# Reshaping a minibinder against 5-keto-D-gluconate 5-reductase

The target is 5-keto-D-gluconate 5-reductase from Pseudomonas.

Target sequence: MSDLMQPFSMAGKTVLVADATTRLGAHFARLISLAGARVALGAQRPAQLEQLEADLRWEGGEVLIVSLDSARRPSVEAALEAIEERFGSVDVLINNSAEREHMALNNHLVHCTSLYMIKAERGGSIVNIEPPPRPISEPNPCLRSNSSLIRMSRAMAQSLTPHRIRVNVIAAGRGKDAGLQELNGPLLLLASGAGASVTGAVLHIDNHAT

Starting binder sequence: MTRADRRAQRLFEKLEAQVDEEIRTGNLDQMPRIIFAIAYGAFLTKNPEIKEKFNALYDRALAAFGA

Structure prediction before any mutation:
Amino acid sequence: MSDLMQPFSMAGKTVLVADATTRLGAHFARLISLAGARVALGAQRPAQLEQLEADLRWEGGEVLIVSLDSARRPSVEAALEAIEERFGSVDVLINNSAEREHMALNNHLVHCTSLYMIKAERGGSIVNIEPPPRPISEPNPCLRSNSSLIRMSRAMAQSLTPHRIRVNVIAAGRGKDAGLQELNGPLLLLASGAGASVTGAVLHIDNHAT
Amino acid sequence: MTRADRRAQRLFEKLEAQVDEEIRTGNLDQMPRIIFAIAYGAFLTKNPEIKEKFNALYDRALAAFGA
Repeated sequence: MSDLMQPFSMAGKTVLVADATTRLGAHFARLISLAGARVALGAQRPAQLEQLEADLRWEGGEVLIVSLDSARRPSVEAALEAIEERFGSVDVLINNSAEREHMALNNHLVHCTSLYMIKAERGGSIVNIEPPPRPISEPNPCLRSNSSLIRMSRAMAQSLTPHRIRVNVIAAGRGKDAGLQELNGPLLLLASGAGASVTGAVLHIDNHAT
Repeated sequence: MTRADRRAQRLFEKLEAQVDEEIRTGNLDQMPRIIFAIAYGAFLTKNPEIKEKFNALYDRALAAFGA
């Protein structure tokens, strides 16, 4: 029984959560830390992460706060260097940057992280989070099939296959409140060794509560 | 100019032409792949002047893809 769950373990892996200040990012950070990862908590305003850091350390987790502005290459590089110094190379990027309109356009983070993974020669996993559409004002076709984030993710999955770096997307559903727990399975599958054969996928998490 | 610099410059010119062609045709289907190739070229290039050319092309291509 324990051997069945071993592929989902994050033990020995270093994970960067791109924006851990959001409810979603904090949830992912707690999940991944519980699964055994060393977790780097990213934010533009790192002081906002002090309580989450304290909570994770109290629970026995290894955690580092990094200042991170995904739109600025020097900020991304500095964050990646800080993580490498403390934990070694990043094995998993959870890219949940909060500014939806610019995620695909300002994504130095995905490109820099993948290049650092190539340099480290340890493979990796990149999980891009397509956020749910804002309610009402923009029923968002990006959750359907062809957002800029999805197009970029598929192209990167192809380019990174020779380096054993997987790139996948979790796309949240249209409902007002997709429960955070519904994302646990998809995230662990894609981030861990359990998803070792999965790249270029888009997992639509649909809360059909109609 | 070193041999490595000449190789980097030729790669830059190839990628610049690919970006220009995608913009000219309005068919941006290859742009995501081209943008990552630019980032990779910048990463591998040690000469700072050539690296800055890659970085500028990256920004231009990314802006065009999102327009």

All structures here are predicted, and every effect on binding is computed from them rather than measured.

## Helix 3 beside the target's Arg73

The first variant carries N55H, in helix 3 of the binder, where Asn55 rests against the target's Arg73. It is expected to be a stronger binder and becomes the template, the design on which further mutations are made. His55 keeps the contact and adds a hydrogen bond to Arg73, while the binder's Tyr58 gains one to the backbone of the target's Asn107. The histidine ring probably holds an acceptor nitrogen where the arginine can reach it.

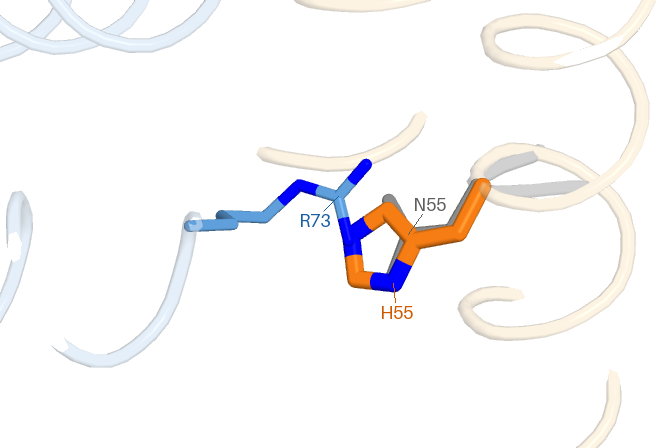
N55H beside the target's Arg73, with the old side chain in gray, the new one in orange and the target's residues in blue. In every panel, a dashed line is a polar contact in that particular model; the text goes by what most predictions agree on, which may be fewer bonds.

## Helix 2 against the target's helices

F36Y alters a helix 2 phenylalanine that nestles among the target's His111, Leu115, Met156, Ser159 and Leu160. The prediction is a weaker binder, so Phe36 stays. Tyr36 hydrogen-bonds to the target's Ser114 but leaves Leu115, and among other shifts the binder's Asp59 loses its salt bridge to the target's Arg73. Fitting a hydroxyl into this largely nonpolar site may cost more than the new bond returns.

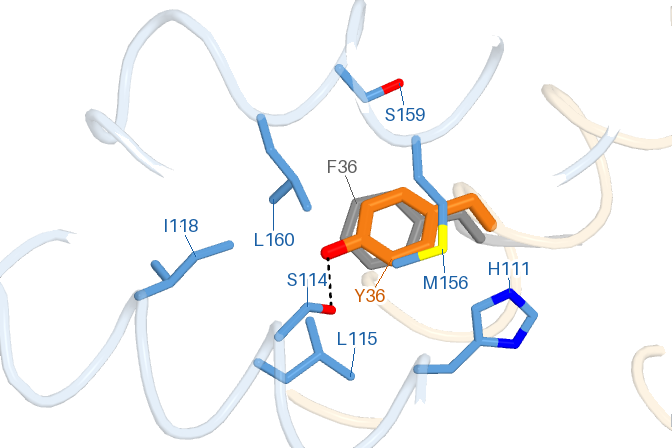
F36Y among the target's His111, Ser114, Leu115, Met156, Ser159 and Leu160.

One turn earlier in the helix, R33A shortens an arginine that only grazes the target's Ala155. This variant is expected to bind more weakly and is set aside. Ala33 makes the same faint contact, so the contacts do not explain the loss.

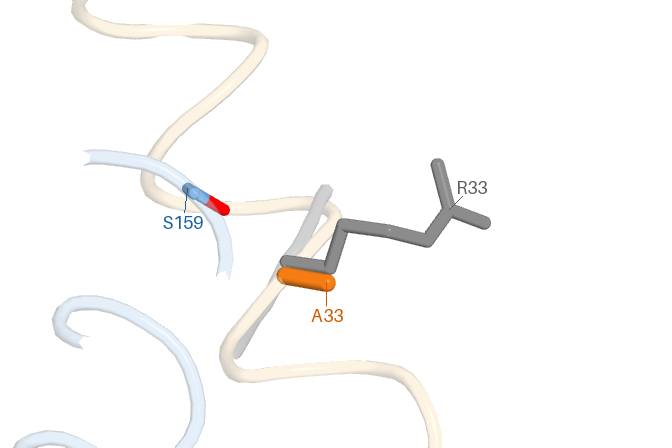
R33A near the target's Ser159.

R33I puts a branched hydrocarbon in place of that same arginine, at the fringe of the target's Ala155. A weaker binder is again expected, and Arg33 remains. Ile33 engages Ala155 no better than arginine does. One possibility is that this position is partly exposed to water and suits a polar side chain.

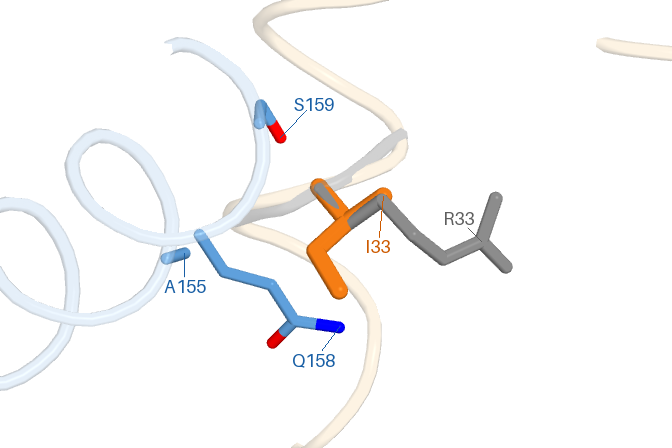
R33I with the target's Ala155, Gln158 and Ser159.

## Along helix 3 and around the target's Arg151

In helix 3, L62W enlarges a leucine that lies against the target's Ala104 and Asn107. Predicted binding is about the same, and the template keeps Leu62. Trp62 reaches the target's Leu105, Asn106, His111 and Met152 instead, while the binder's Tyr58 loses its hydrogen bond to the backbone of the target's Asn107. The large ring seems to trade one set of contacts for another of similar worth.

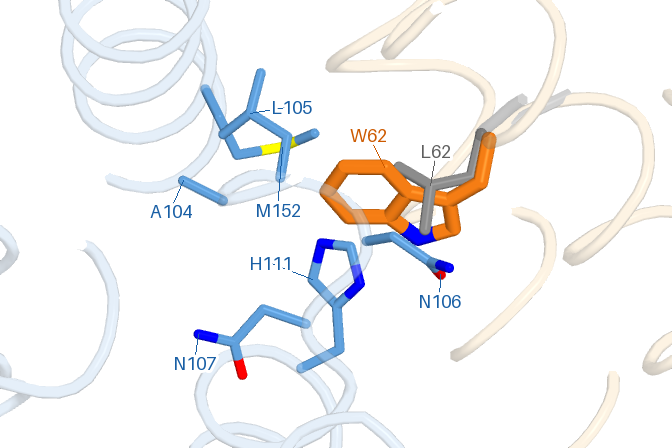
L62W with the target's Ala104, Leu105, Asn106, Asn107, His111 and Met152.

H55Q replaces the binder histidine that leans on and hydrogen-bonds to the target's Arg73. The variant is expected to be a far weaker binder, so His55 is retained. No reliable placement on the target emerges, leaving no contacts to interpret. Glutamine can also accept hydrogen bonds, but it is more flexible than either histidine or the original asparagine, so geometry may matter more here than polarity alone.

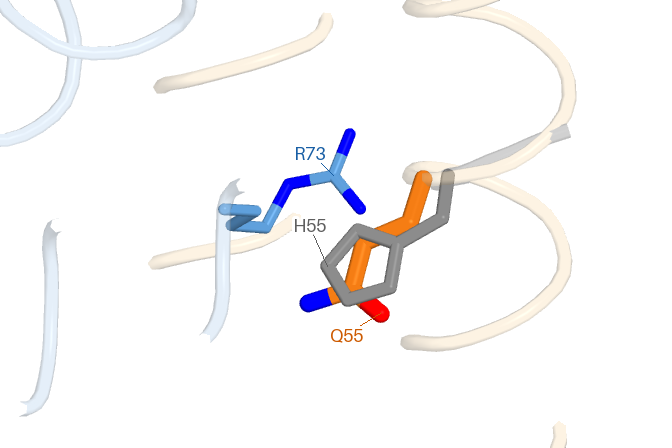
H55Q with the target's Arg73.

In the binder loop before helix 2, L28R changes a leucine that brushes the target's Arg151. Binding is expected to be essentially unchanged, and the mutation is not adopted. Arg28 finds no lasting partner on the target. It may simply point into solvent, away from the like charge of Arg151.

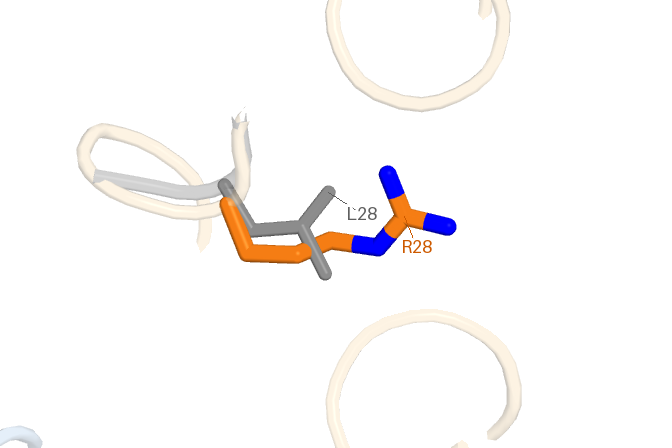
L28R, with no target residue near enough to be drawn.

F65Y adds a hydroxyl to a helix 3 ring that covers the target's Ser148, Arg151 and Met152. The result is expected to be a comparable binder, and Phe65 stays. Tyr65 exchanges that packing for a hydrogen bond to Arg151. Elsewhere, the binder's Phe36 picks up the target's Ser114, and the binder's Asp59 loses its salt bridge. Gains and losses appear to cancel.

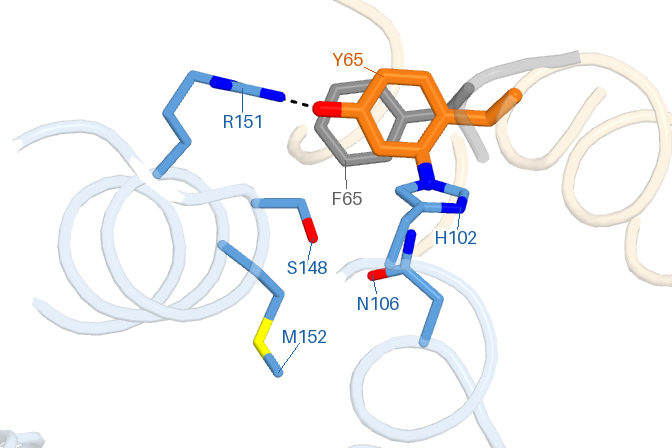
F65Y with the target's His102, Asn106, Ser148, Arg151 and Met152.

Next door, G66F gives a side chain to a binder glycine that has no consistent contact with the target. This variant is expected to be a stronger binder and becomes the template, now carrying N55H/G66F. Phe66 settles against the target's Asn107 and Ser148, probably burying surface that glycine leaves open. Replacing glycine may also steady the end of helix 3.

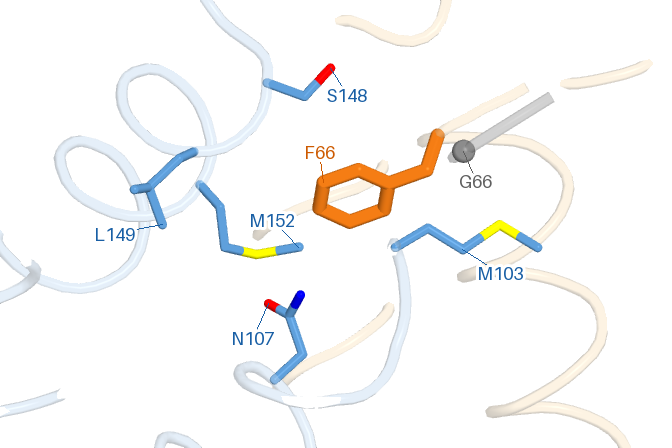
G66F among the target's Met103, Asn107, Ser148, Leu149 and Met152.

## The loop and the two contact helices

R33H swaps the helix 2 arginine that skims the target's Ala155 for a histidine. Little change in binding is predicted, so the template keeps Arg33. His33 sits more snugly on Ala155 and hydrogen-bonds to the target's Gln158, though without evident net benefit. That histidine is tolerated where alanine and isoleucine are not fits a preference for polarity.

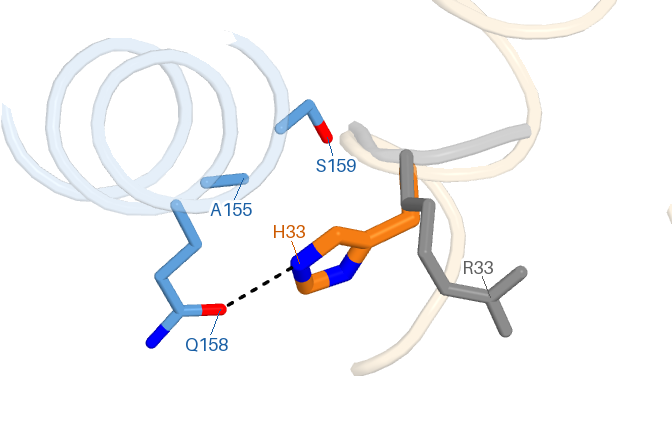
R33H with the target's Ala155, Gln158 and Ser159.

L28D/D29H/F66A alters both the loop and helix 3. In the template, Leu28 lightly touches the target's Arg151, Asp29 forms a salt bridge with it, and Phe66 lies on the target's Asn107 and Ser148. The variant is expected to bind about equally well and is not carried forward. Asp28 takes over the salt bridge and adds a backbone hydrogen bond to Arg151, which His29 hardly reaches, while Ala66 only grazes the target's Ala104. A better-anchored loop may offset the missing ring, but the effects cannot be separated.

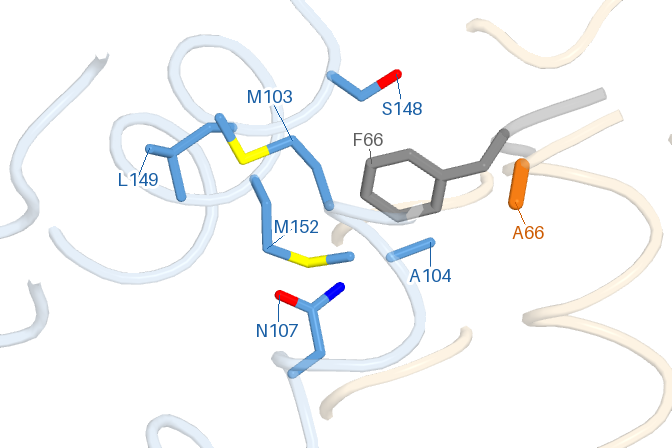
F66A with the target's Met103, Ala104, Asn107, Ser148, Leu149 and Met152.

F36N/D59Q/A63N spans helices 2 and 3. The binder's Phe36 occupies the site lined by the target's His111, Leu115, Met156, Ser159 and Leu160. Its Asp59 now makes only glancing contact with the target's Arg73 and His108, and its Ala63 has no regular partner. A far weaker binder is expected, and the template stands. Asn36 and Gln59 hydrogen-bond to the target's His111 and His108 respectively, but the ring's packing disappears, as does a bond from the binder's Tyr58 to the His108 backbone. Emptying the nonpolar site is the likeliest cause, although no variant tests F36N alone.

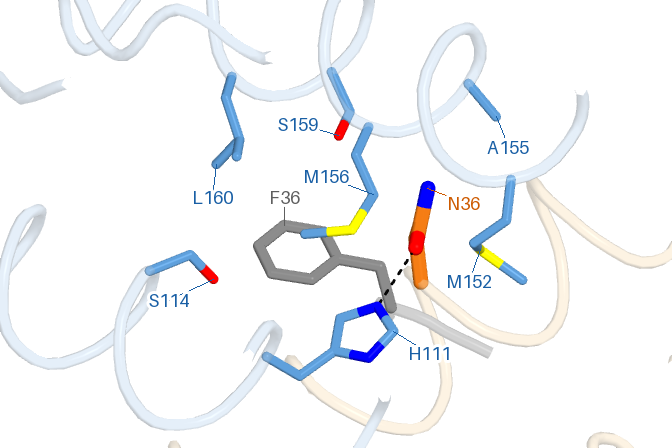
F36N with nearby target residues, including His111, Met156, Ser159 and Leu160.

Further along helix 2, F43Q replaces a ring that spans the target's Leu115, Tyr116 and Lys119. This single mutation is expected to make a much weaker binder and is dropped. Gln43 holds on to Leu115 alone. A leucine, an aromatic ring and the hydrocarbon stem of a lysine offer a broad nonpolar surface, which a polar amide probably covers poorly.

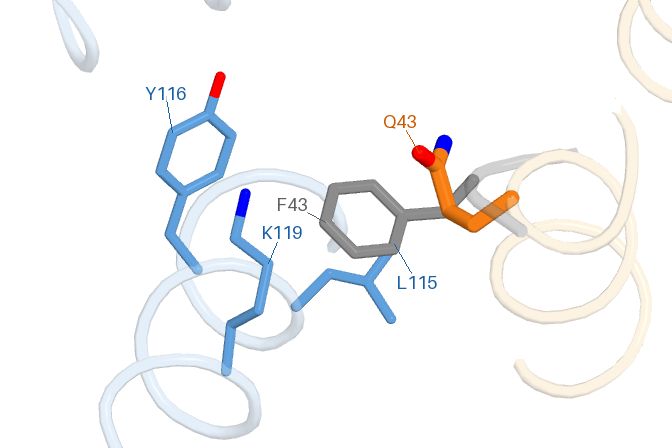
F43Q against the target's Leu115, Tyr116 and Lys119.

R33L substitutes leucine for the binder's Arg33, still only in marginal contact with the target's Ala155. Binding is predicted to weaken, leaving the template as it is. Leu33 does pack against Ala155, so closer contact is not enough. Like the alanine and isoleucine variants, it suggests that pure hydrocarbon is a poor match here.

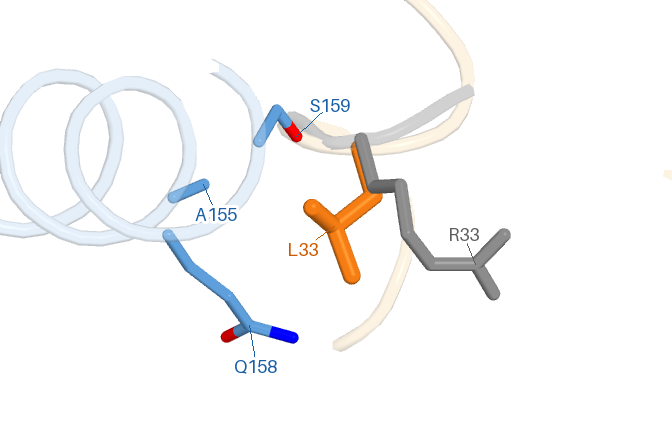
R33L with the target's Ala155, Gln158 and Ser159.

R7E/R33H/A42G changes the binder's Arg33, at the edge of the target's Ala155, along with two binder residues that make no stable target contact, Arg7 in helix 1 and Ala42 in helix 2. The combination is expected to be a stronger binder, and all three mutations enter the template. His33 rests on the target's Ala155 and Gln158 and hydrogen-bonds to the latter. The binder's Asp59 gains a hydrogen bond to the target's His108, while its Phe36 loses touch with the target's Met156.

Glu7 and Gly42 do not engage the target either. Because R33H alone makes little difference, they may act indirectly, through overall charge or the way the helices settle, but no single mutation can be credited.

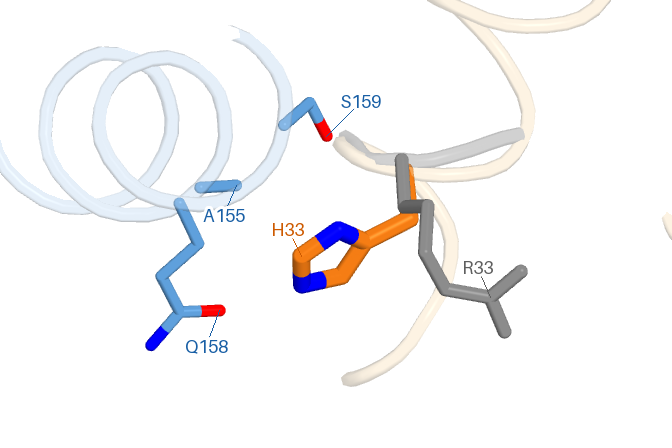
R33H, as part of R7E/R33H/A42G, with the target's Ala155, Gln158 and Ser159.

A39S/F43V/F65L changes three binder residues at the interface. Ala39 meets the target's His111, Phe43 its Leu115, Tyr116 and Lys119, and Phe65 its Ser148, Arg151 and Met152. The expectation is a far weaker binder, and none of the mutations is kept. The modelled complex is too uncertain for new contacts to be read. Shrinking two aromatic side chains plausibly removes too much packing, in line with F43Q, though each mutation's share is unknown.

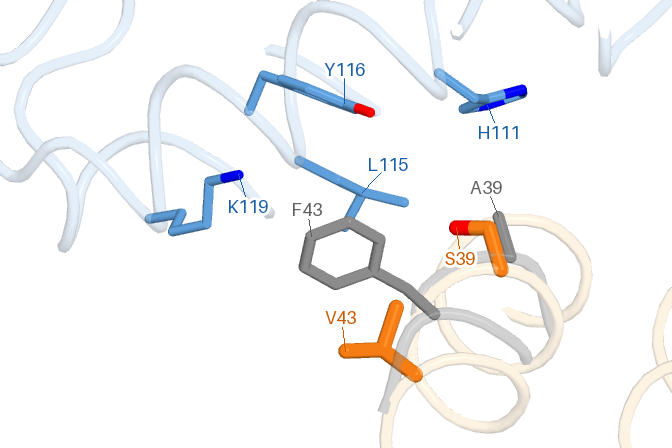
F43V and A39S, laid onto the template's pose, with the target's His111, Leu115, Tyr116 and Lys119.

## The interface as a whole

The best design carries R7E/R33H/A42G/N55H/G66F. It is expected to be a far stronger binder than the starting design, and its interface is predicted with confidence.

Final binder sequence: MTRADREAQRLFEKLEAQVDEEIRTGNLDQMPHIIFAIAYGGFLTKNPEIKEKFHALYDRALAAFFA

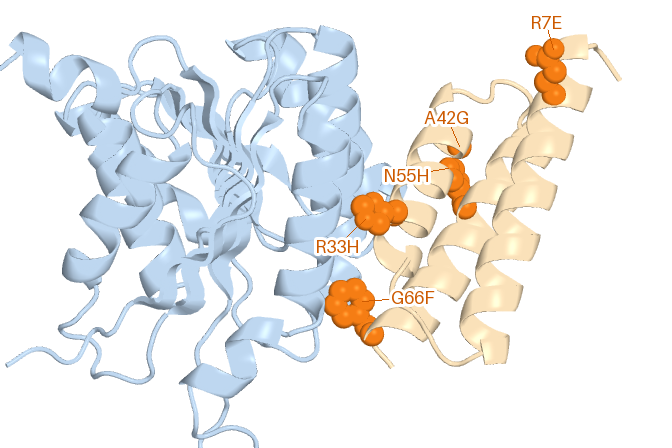
The whole final complex, with the target in pale blue, the binder in pale orange and the side chains that differ from the start as orange spheres.

On binder helix 2, the predictions favor phenylalanine at 36 and 43, covering the target's surface around Leu115, with Ala39 and Tyr40 packing alongside. On helix 3 they favor histidine at 55, facing the target's Arg73, and aromatic rings at 65 and 66 near its Ser148. The binder's Tyr58, never mutated, supplies hydrogen bonds to the target's His111 and the backbone of its Asn107 and His108. Binder position 33 does best with arginine or histidine, especially histidine together with Glu7 and Gly42.

The predictions leave room for tryptophan at binder position 62, tyrosine at 65 and arginine at 28. They argue against purely nonpolar side chains at 33, glutamine at 55, and smaller or more polar replacements at 36 and 43, even when these bring a new hydrogen bond.